# A nanobody against the N-terminal domain of an ATP synthase delta/epsilon subunit

The surface covered by this nanobody was mostly β-strand, with hydrophobic side chains lying beside a cluster of charged ones. It belonged to the ATP synthase F1 complex delta/epsilon subunit N-terminal domain-containing protein from Eubacteriales.

Target sequence: MNRFTLSVLAANHPLYVGECLSLVVPTPQGRYGILAHHSNMLAAVVPGRLEFTLPDGSKRTAVVSKGIIKIESNEVLLLVDAVEASETQETLQ

Starting nanobody: QVQLVESGGGLVQAEGSLRLSCLVSGDTSSLGVLGWYRQAPGKQREFVARIVGSDITDYADSVRGRFTISKDNSKKTLYLQMGSLQPEDTAVYYCRLFTLDTYWGQGTQVTVSS

This is the structural model for those sequences.
């Protein structure tokens, strides 16, 4: 199954580092989906719901503030100012 | 600008140990993912280990249980403790900082003899 590395970092705290099957992020142009082997990209993230699917098929969600997403060489870095409390925050380590 | 300088490479016998260091200088207040990669002759550069924060780590399967990544924020230094070394671990090892700008060190050679 195709996978990519996802790192989700809020200011002063990493929230997730690990393998990922898919990621949906809120962008100025709408919800944007990311799968493995995506081309290089640097784009804005707007406040909204973030969703990603773990290798075991489970889904995680979080509400994030504005930030930036960077994709390079099958690695995805999501830098946001904050993550609001959500059902997925406690377990994202 | 950020600079990464690796050190600690060398020649070591199989089953031996070695610790690599990567000094991170410049503006390092940015959030990012520090890691180690390696490149053996004639092969593509491959992931070895990465760390975010003080203790969230991820390892390639080939090194899990043998290598340990860590960092000392006061010394701005990333470490890779390599144990149970085998000839197939022979490579140039690179430090990387993955942030908005990706930074690489120049590498340090590790050679494991039988």
């Amino acid at each position: 199954m195709n996978r990519f590395t996802l790192s989700v970092l809020a200011a002063n705290h990493p929230l997730y580092v690990g393998e990922c099957l898919s990621l949906v992020v809120p962008t100025p142009q709408g919800r944007y989906g990311i799968l493995a082997h995506h081309s290089n990209m640097l784009a804005a993230v707007v406040p909204g719901r973030l969703e990603f699917t773990l290798p075991d098929g489970s889904k995680r969600t979080a509400v994030v503030s504005k930030g930036i997403i960077k994709i390079e060489s099958n690695e995805v870095l999501l830098l946001v100012d904050a993550v609001e409390a959500s059902e997925t925050q406690e377990t994202l380590q | 600008q950020v600079q990464l300088v690796e050190s600690g490479g060398g020649l070591v016998q199989a089953e031996g140990s070695l610790r690599l260091s990567c000094l991170v200088s410049g503006d390092t207040s940015s959030l990012g993912v520090l890691g180690w990669y390696r490149q053996a002759p004639g092969k593509q550069r491959e992931f070895v280990a990465r760390i975010v924060g003080s203790d969230i780590t991820d390892y390639a399967d080939s090194v899990r249980g043998r290598f340990t990544i860590s960092k000392d924020n006061s010394k701005k230094t990333l470490y890779l403790q390599m144990g149970s070394l085998q000839p197939e671990d022979t490579a140039v090892y690179y430090c990387r900082l993955f942030t908005l700008d990706t930074y690489w060190g120049q590498g340090t050679q590790v050679t494991v003899s039988s």

All structures and effects on binding described here were computed, and none was measured. Numbering runs sequentially along each chain and follows no antibody scheme. Every mutation was in the nanobody, and each mutant was compared with the parent sequence, meaning the best design up to that point.

## The CDR3 and CDR2 contacts

The mutant F98T/D101Y underperformed in silico. In CDR3, F98 had lain against target K70, E72, E75 and L77, whereas D101 only grazed K70. No reliable pose emerged, so the new contacts were unknown. Threonine probably covered too little of the surface left by the ring, although the tyrosine may have contributed.

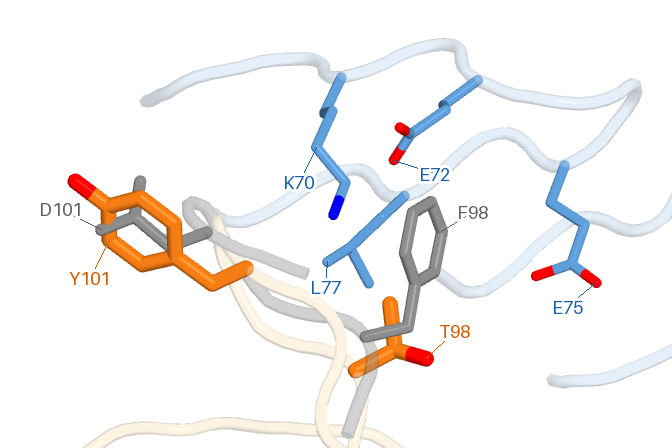
F98T and D101Y near target K70, E72, E75 and L77, with old side chains in gray, new ones in orange and target residues in blue. Only one of the repeated predictions is pictured each time, with dashes for its possible hydrogen bonds; the discussion ignores those that don't recur across predictions.

In CDR2, V52M/G53Y/I56W brought a predicted loss. V52 and I56 had shared target P14 and V17, with V52 also reaching L9, while G53 brushed P14. The mutant could not be placed with confidence, perhaps because three larger side chains crowded this small hydrophobic patch.

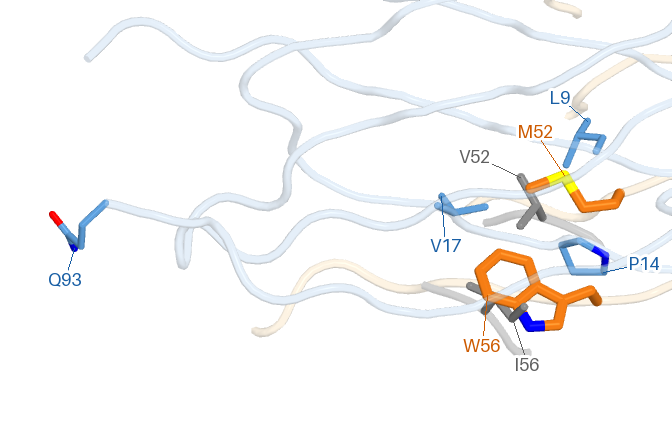
V52M and I56W with target L9, P14 and V17.

R50G/G53D/F98L also underperformed in silico, and its pose was uncertain. R50 of CDR2 had formed a salt bridge with target E75, hydrogen-bonded to T5 and packed against T5 and V17. Glycine could supply none of these side-chain contacts, but the loss could also have come from removing the F98 ring or placing a charge near target P14.

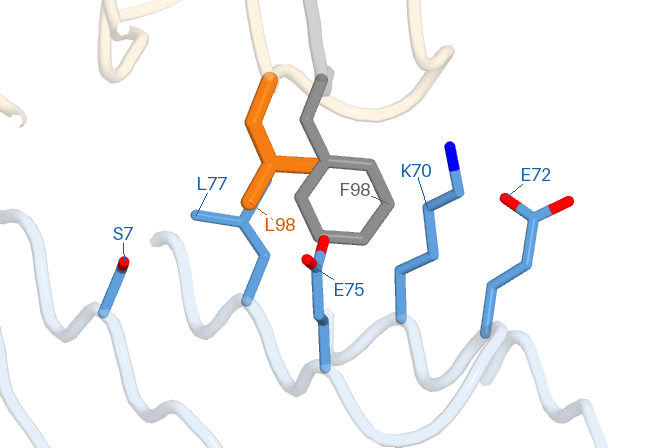
F98L with target S7, K70, E72, E75 and L77.

A predicted loss followed T99Y/L100E. Both original CDR3 residues had made backbone hydrogen bonds to target K70, and L100 had rested on I68 and L79. No dependable pose was found. A carboxylate would be a poor partner for those two aliphatic residues, and tyrosine may have disturbed the loop.

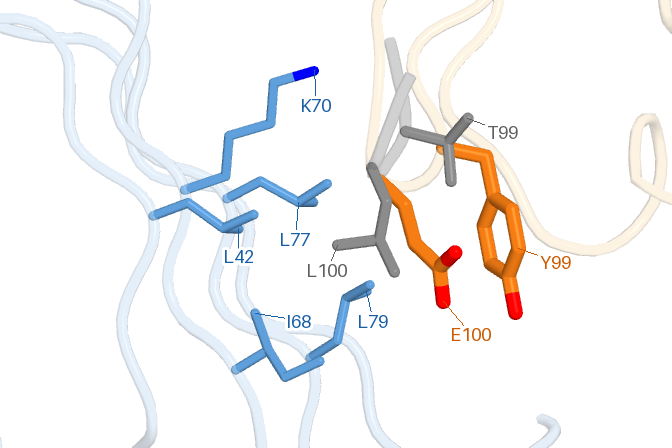
T99Y and L100E, superimposed on the parent pose, with target I68, K70 and L79.

## The CDR2 turn and the charged cluster

G53S/S54G outperformed the parent sequence in silico and replaced it. S53 packed against target P14, which glycine had only skimmed, while position 54 made no lasting contact before or after. The added packing may have helped, as may moving the flexible glycine one place along the turn.

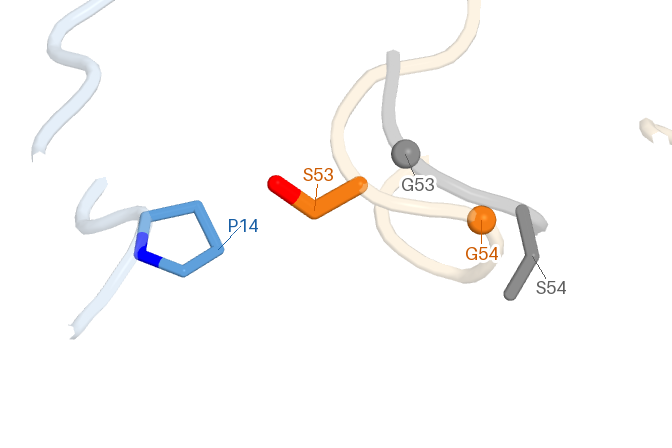
G53S and S54G beside target P14.

D58F/F98Y/T102K produced a large predicted loss. D58 had made only marginal contact with target G18, but F98 had covered the charged cluster and T102 had hydrogen-bonded to target K70 and E72. With no credible pose, the cause remained open: lysine may have been repelled by K70, or the added tyrosine hydroxyl may have lacked room.

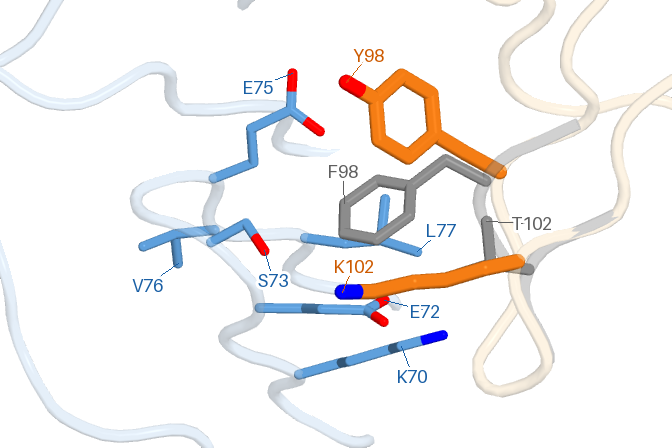
F98Y and T102K, superimposed on the parent pose, with target K70, E72, E75 and L77.

R50M/L100Y/T102H underperformed by a wide margin in silico and yielded no trustworthy pose. Methionine could not preserve the salt bridge from R50 to target E75. Bulkier rings also replaced the leucine on target I68 and L79 and the threonine bonded to K70 and E72, so any of the three could have been responsible.

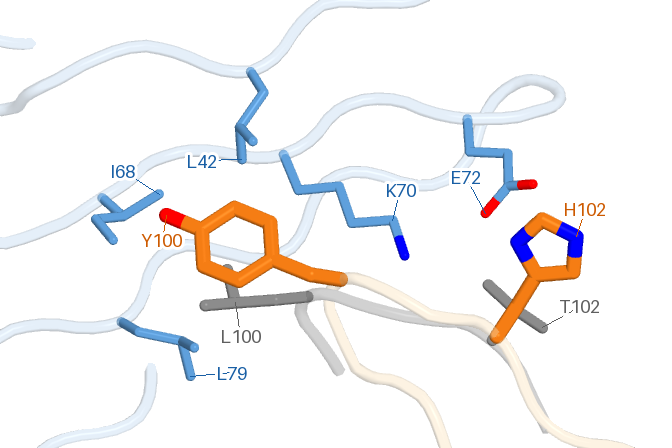
L100Y and T102H, superimposed on the parent pose, with target I68, K70, E72 and L79.

## The strand edge beside P14

I56M/T102D left the prediction essentially unchanged, and the parent sequence was kept. M56 added target L15 and Y16 to the P14 and V17 contacts of isoleucine. D102, however, lost the threonine's hydrogen bonds and put a negative charge near target E72, and S53 no longer packed on P14. Favorable and unfavorable effects may have cancelled.

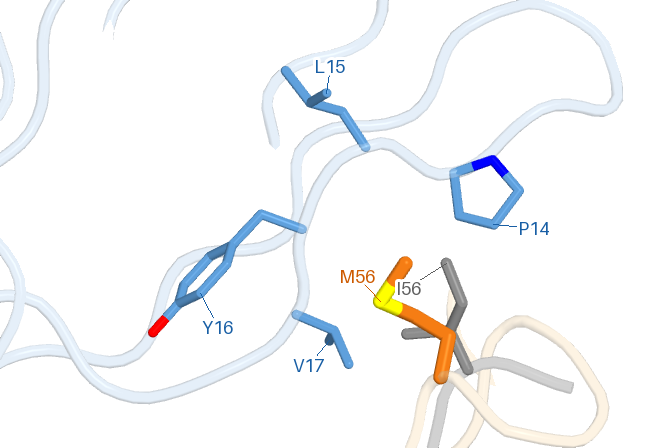
I56M along target P14, L15, Y16 and V17.

With V52Y/I56M came a large predicted loss, and the pose became unreliable. Because M56 had just been accommodated in another mutant, the tyrosine was the likelier cause. The space that valine filled among target L9, P14 and V17 was probably too small for a ring.

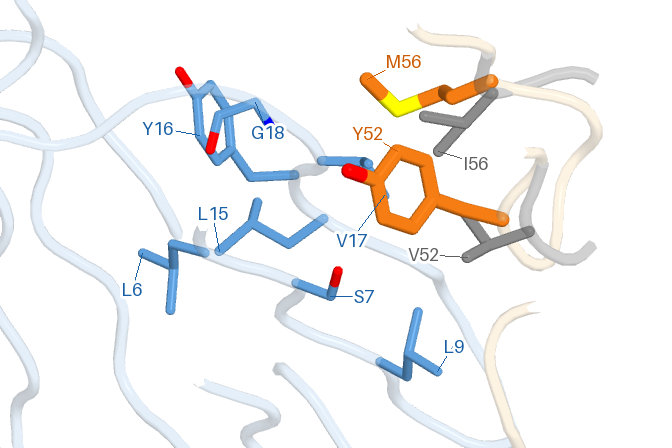
V52Y and I56M, superimposed on the parent pose, with target L9, L15, Y16 and V17.

I56L/T57V gave a predicted gain and became the parent sequence. L56 retained target P14 and exchanged V17 for L15 and Y16. V57 lightly touched V17, where threonine had made no stable contact. Nanobody D58 settled against target G18, while S53 lost its packing on P14. Broader coverage of this edge plausibly accounted for the gain.

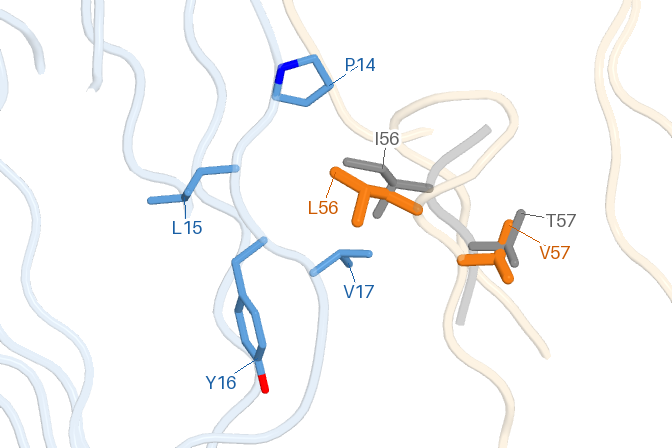
I56L and T57V with target P14, L15, Y16 and V17.

L56Y/T99Q fell far below the parent sequence in silico. Y56 contacted target P14 and V17 but gave up L15 and Y16, while Q99 preserved the backbone bond to K70. The nanobody also lost the hydrogen bond from R50 to target T5 and the packing of D58 on G18. These changes suggested a poorer fit of CDR2, though glutamine could not be cleared.

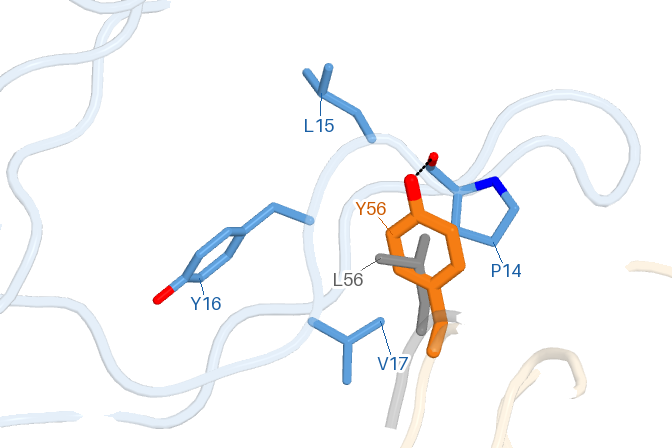
L56Y with target P14, L15, Y16 and V17.

## The L9 patch and the K70 contact

G32Y/V52T/T99N outperformed the parent sequence in silico and was carried forward. In CDR1, Y32 only grazed target L9, as glycine had. T52, similar in shape to valine, kept L9 and V17 but lost P14, and N99 gave up the backbone bond to K70, merely brushing K70 and L77.

Elsewhere, nanobody V33 gained packing on target L9, and L56 and D58 on V17. The hydrogen bonds from R50 to target T5 and from T102 to K70 disappeared, as did the contact of F98 with E72. The new hydrophobic packing may have outweighed these losses, but the contacts gave no clear explanation.

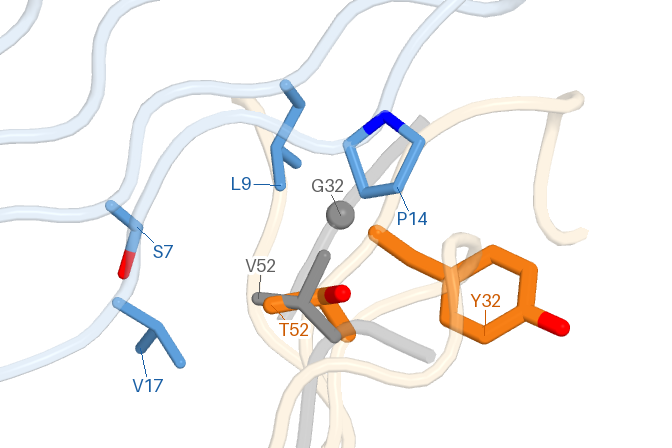
G32Y and V52T with target S7, L9, P14 and V17.

S30A/N99S/D101R yielded a predicted gain and became the next parent sequence. S99 restored the backbone bond to target K70, T102 bonded to both K70 and E72, and F98 again packed on E72. Position 30 still had no steady contact, and R101, like the aspartate, only skirted K70. The small serine may have let CDR3 reseat, although it was not tested alone.

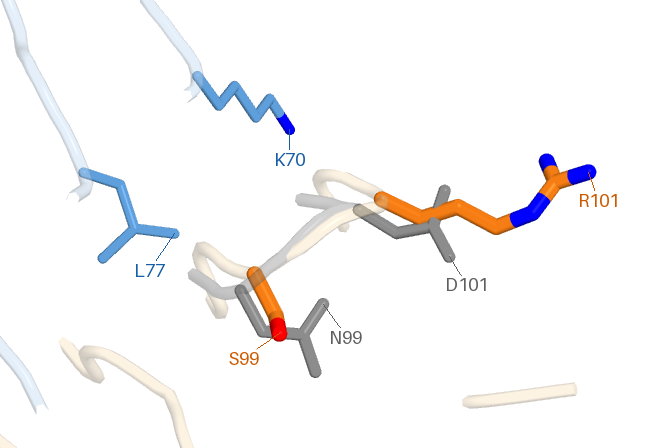
N99S and D101R near target K70 and L77.

Y32F/V33L caused a large predicted loss. F32 packed on target L9 and L79, but L33 lost the valine's hold on L9 and only grazed S7. Neighboring L31 of CDR1 lost its contacts with target L9, A10 and L79. The phenylalanine seemed to have gained its contacts at the expense of the rest of the loop.

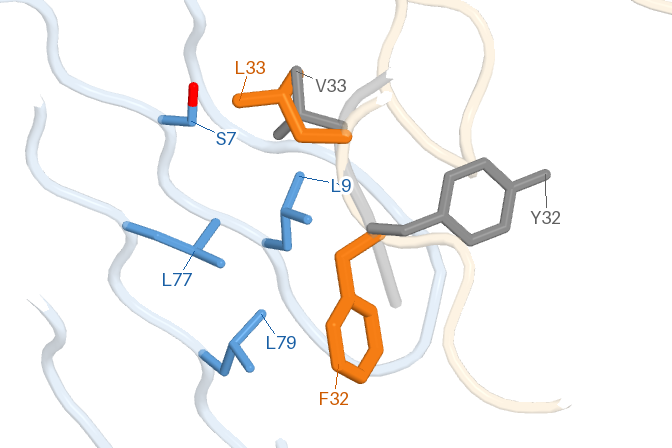
Y32F and V33L with target S7, L9, L77 and L79.

V33F/V57F markedly underperformed in silico and could not be confidently positioned. V33 had packed on target L9, and V57 had lightly touched V17. Together with the preceding mutant, this suggested little room at position 33, though neither enlargement there was tested alone.

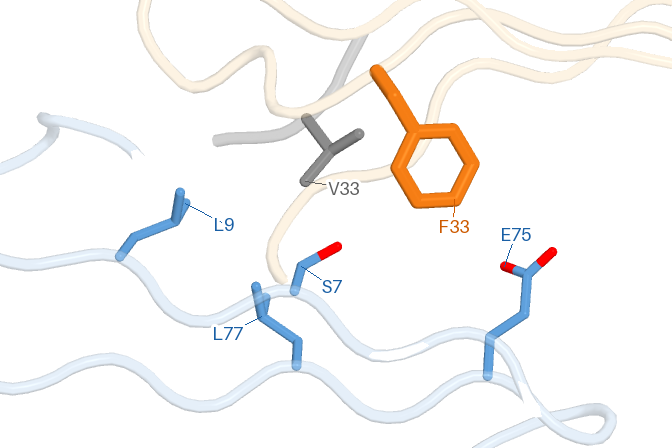
V33F with target S7, L9, E75 and L77.

## The hydrophobic side chains of CDR2 and CDR3

For G54W/F98V/L100S, the predicted loss was large and no convincing pose remained. Tryptophan replaced a flexible glycine that had just brushed target P14. Both hydrophobic anchors of CDR3 shrank at the same time, probably uncovering target I68, L77 and L79.

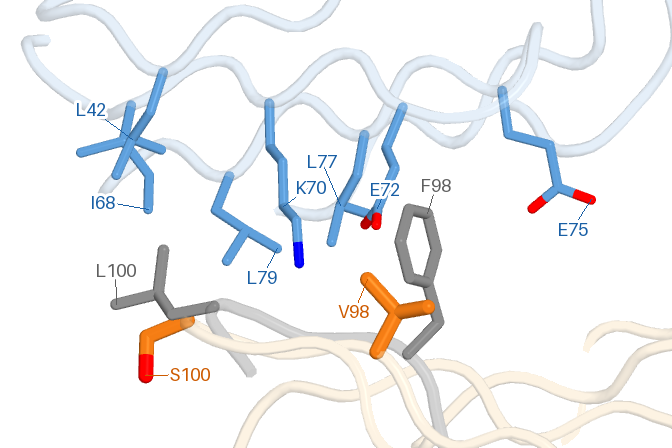
F98V and L100S with target I68, K70, E72, E75, L77 and L79.

T52S/L56F/F98M underperformed in silico. Lacking threonine's methyl group, S52 only skimmed target L9 and V17. F56 kept L15, Y16 and V17 but lost P14, and M98 made just glancing contacts with S7, E75 and L77. Hydrogen bonds from nanobody Y37 to target E75 and from T102 to K70 vanished, along with the packing of R50 on T5. The interface appeared to have loosened at several points.

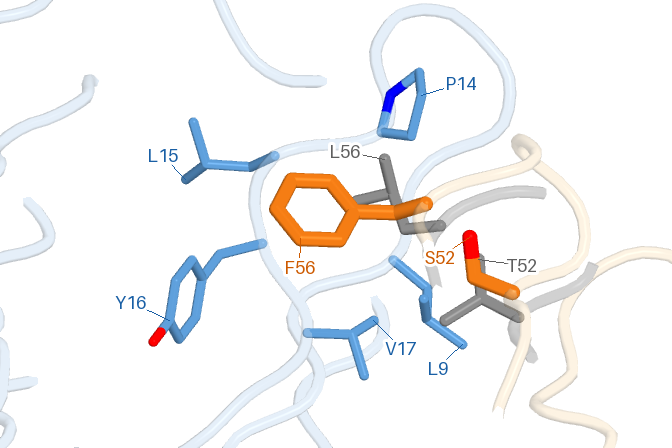
T52S and L56F with target L9, P14, L15, Y16 and V17.

## The interface as a whole

The best design was the one obtained with S30A/N99S/D101R. Relative to the start, it carried S30A, G32Y, V52T, G53S, S54G, I56L, T57V, T99S and D101R. It far outperformed the starting nanobody in silico, and its interface was modelled with confidence.

Final nanobody: QVQLVESGGGLVQAEGSLRLSCLVSGDTSALYVLGWYRQAPGKQREFVARITSGDLVDYADSVRGRFTISKDNSKKTLYLQMGSLQPEDTAVYYCRLFSLRTYWGQGTQVTVSS

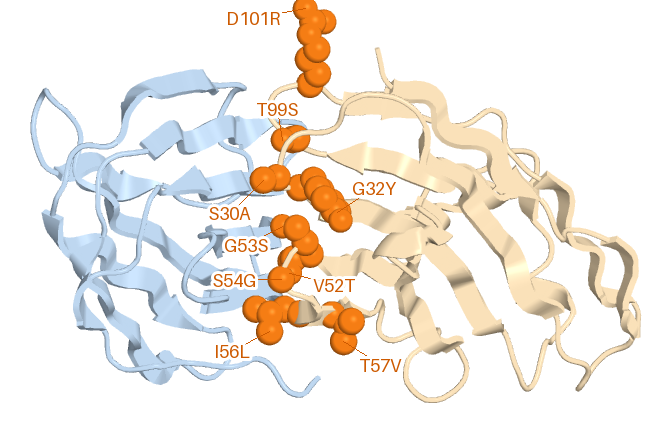
The final complex, with the target in pale blue, the nanobody in pale orange and side chains that differ from the start as orange spheres.

Because mutations always came in groups, preferences at single positions remained inferences. On the hydrophobic side, the predictions favored compact side chains: L31 against target L9, A10 and L79, V33 against L9, threonine or valine at 52 against L9 and V17, and L56 along P14 to V17, with D58 beside V17 and G18. Aromatic residues at 33, 52 or 56 appeared only in mutants with predicted losses.

At the charged cluster, the predictions favored surrounding target E75 with salt bridges from R50 and R96 and a hydrogen bond from framework Y37. They favored phenylalanine at 98 over target K70, E72, E75 and L77, and leucine at 100 on I68 and L79. A small residue at 99 suited the backbone bond to K70, and the neutral hydroxyl of T102 suited both K70 and E72. The changes to avoid, by these predictions, were crowding the hydrophobic patch and replacing R50, F98 or L100, since every mutant that altered one of those three underperformed in silico.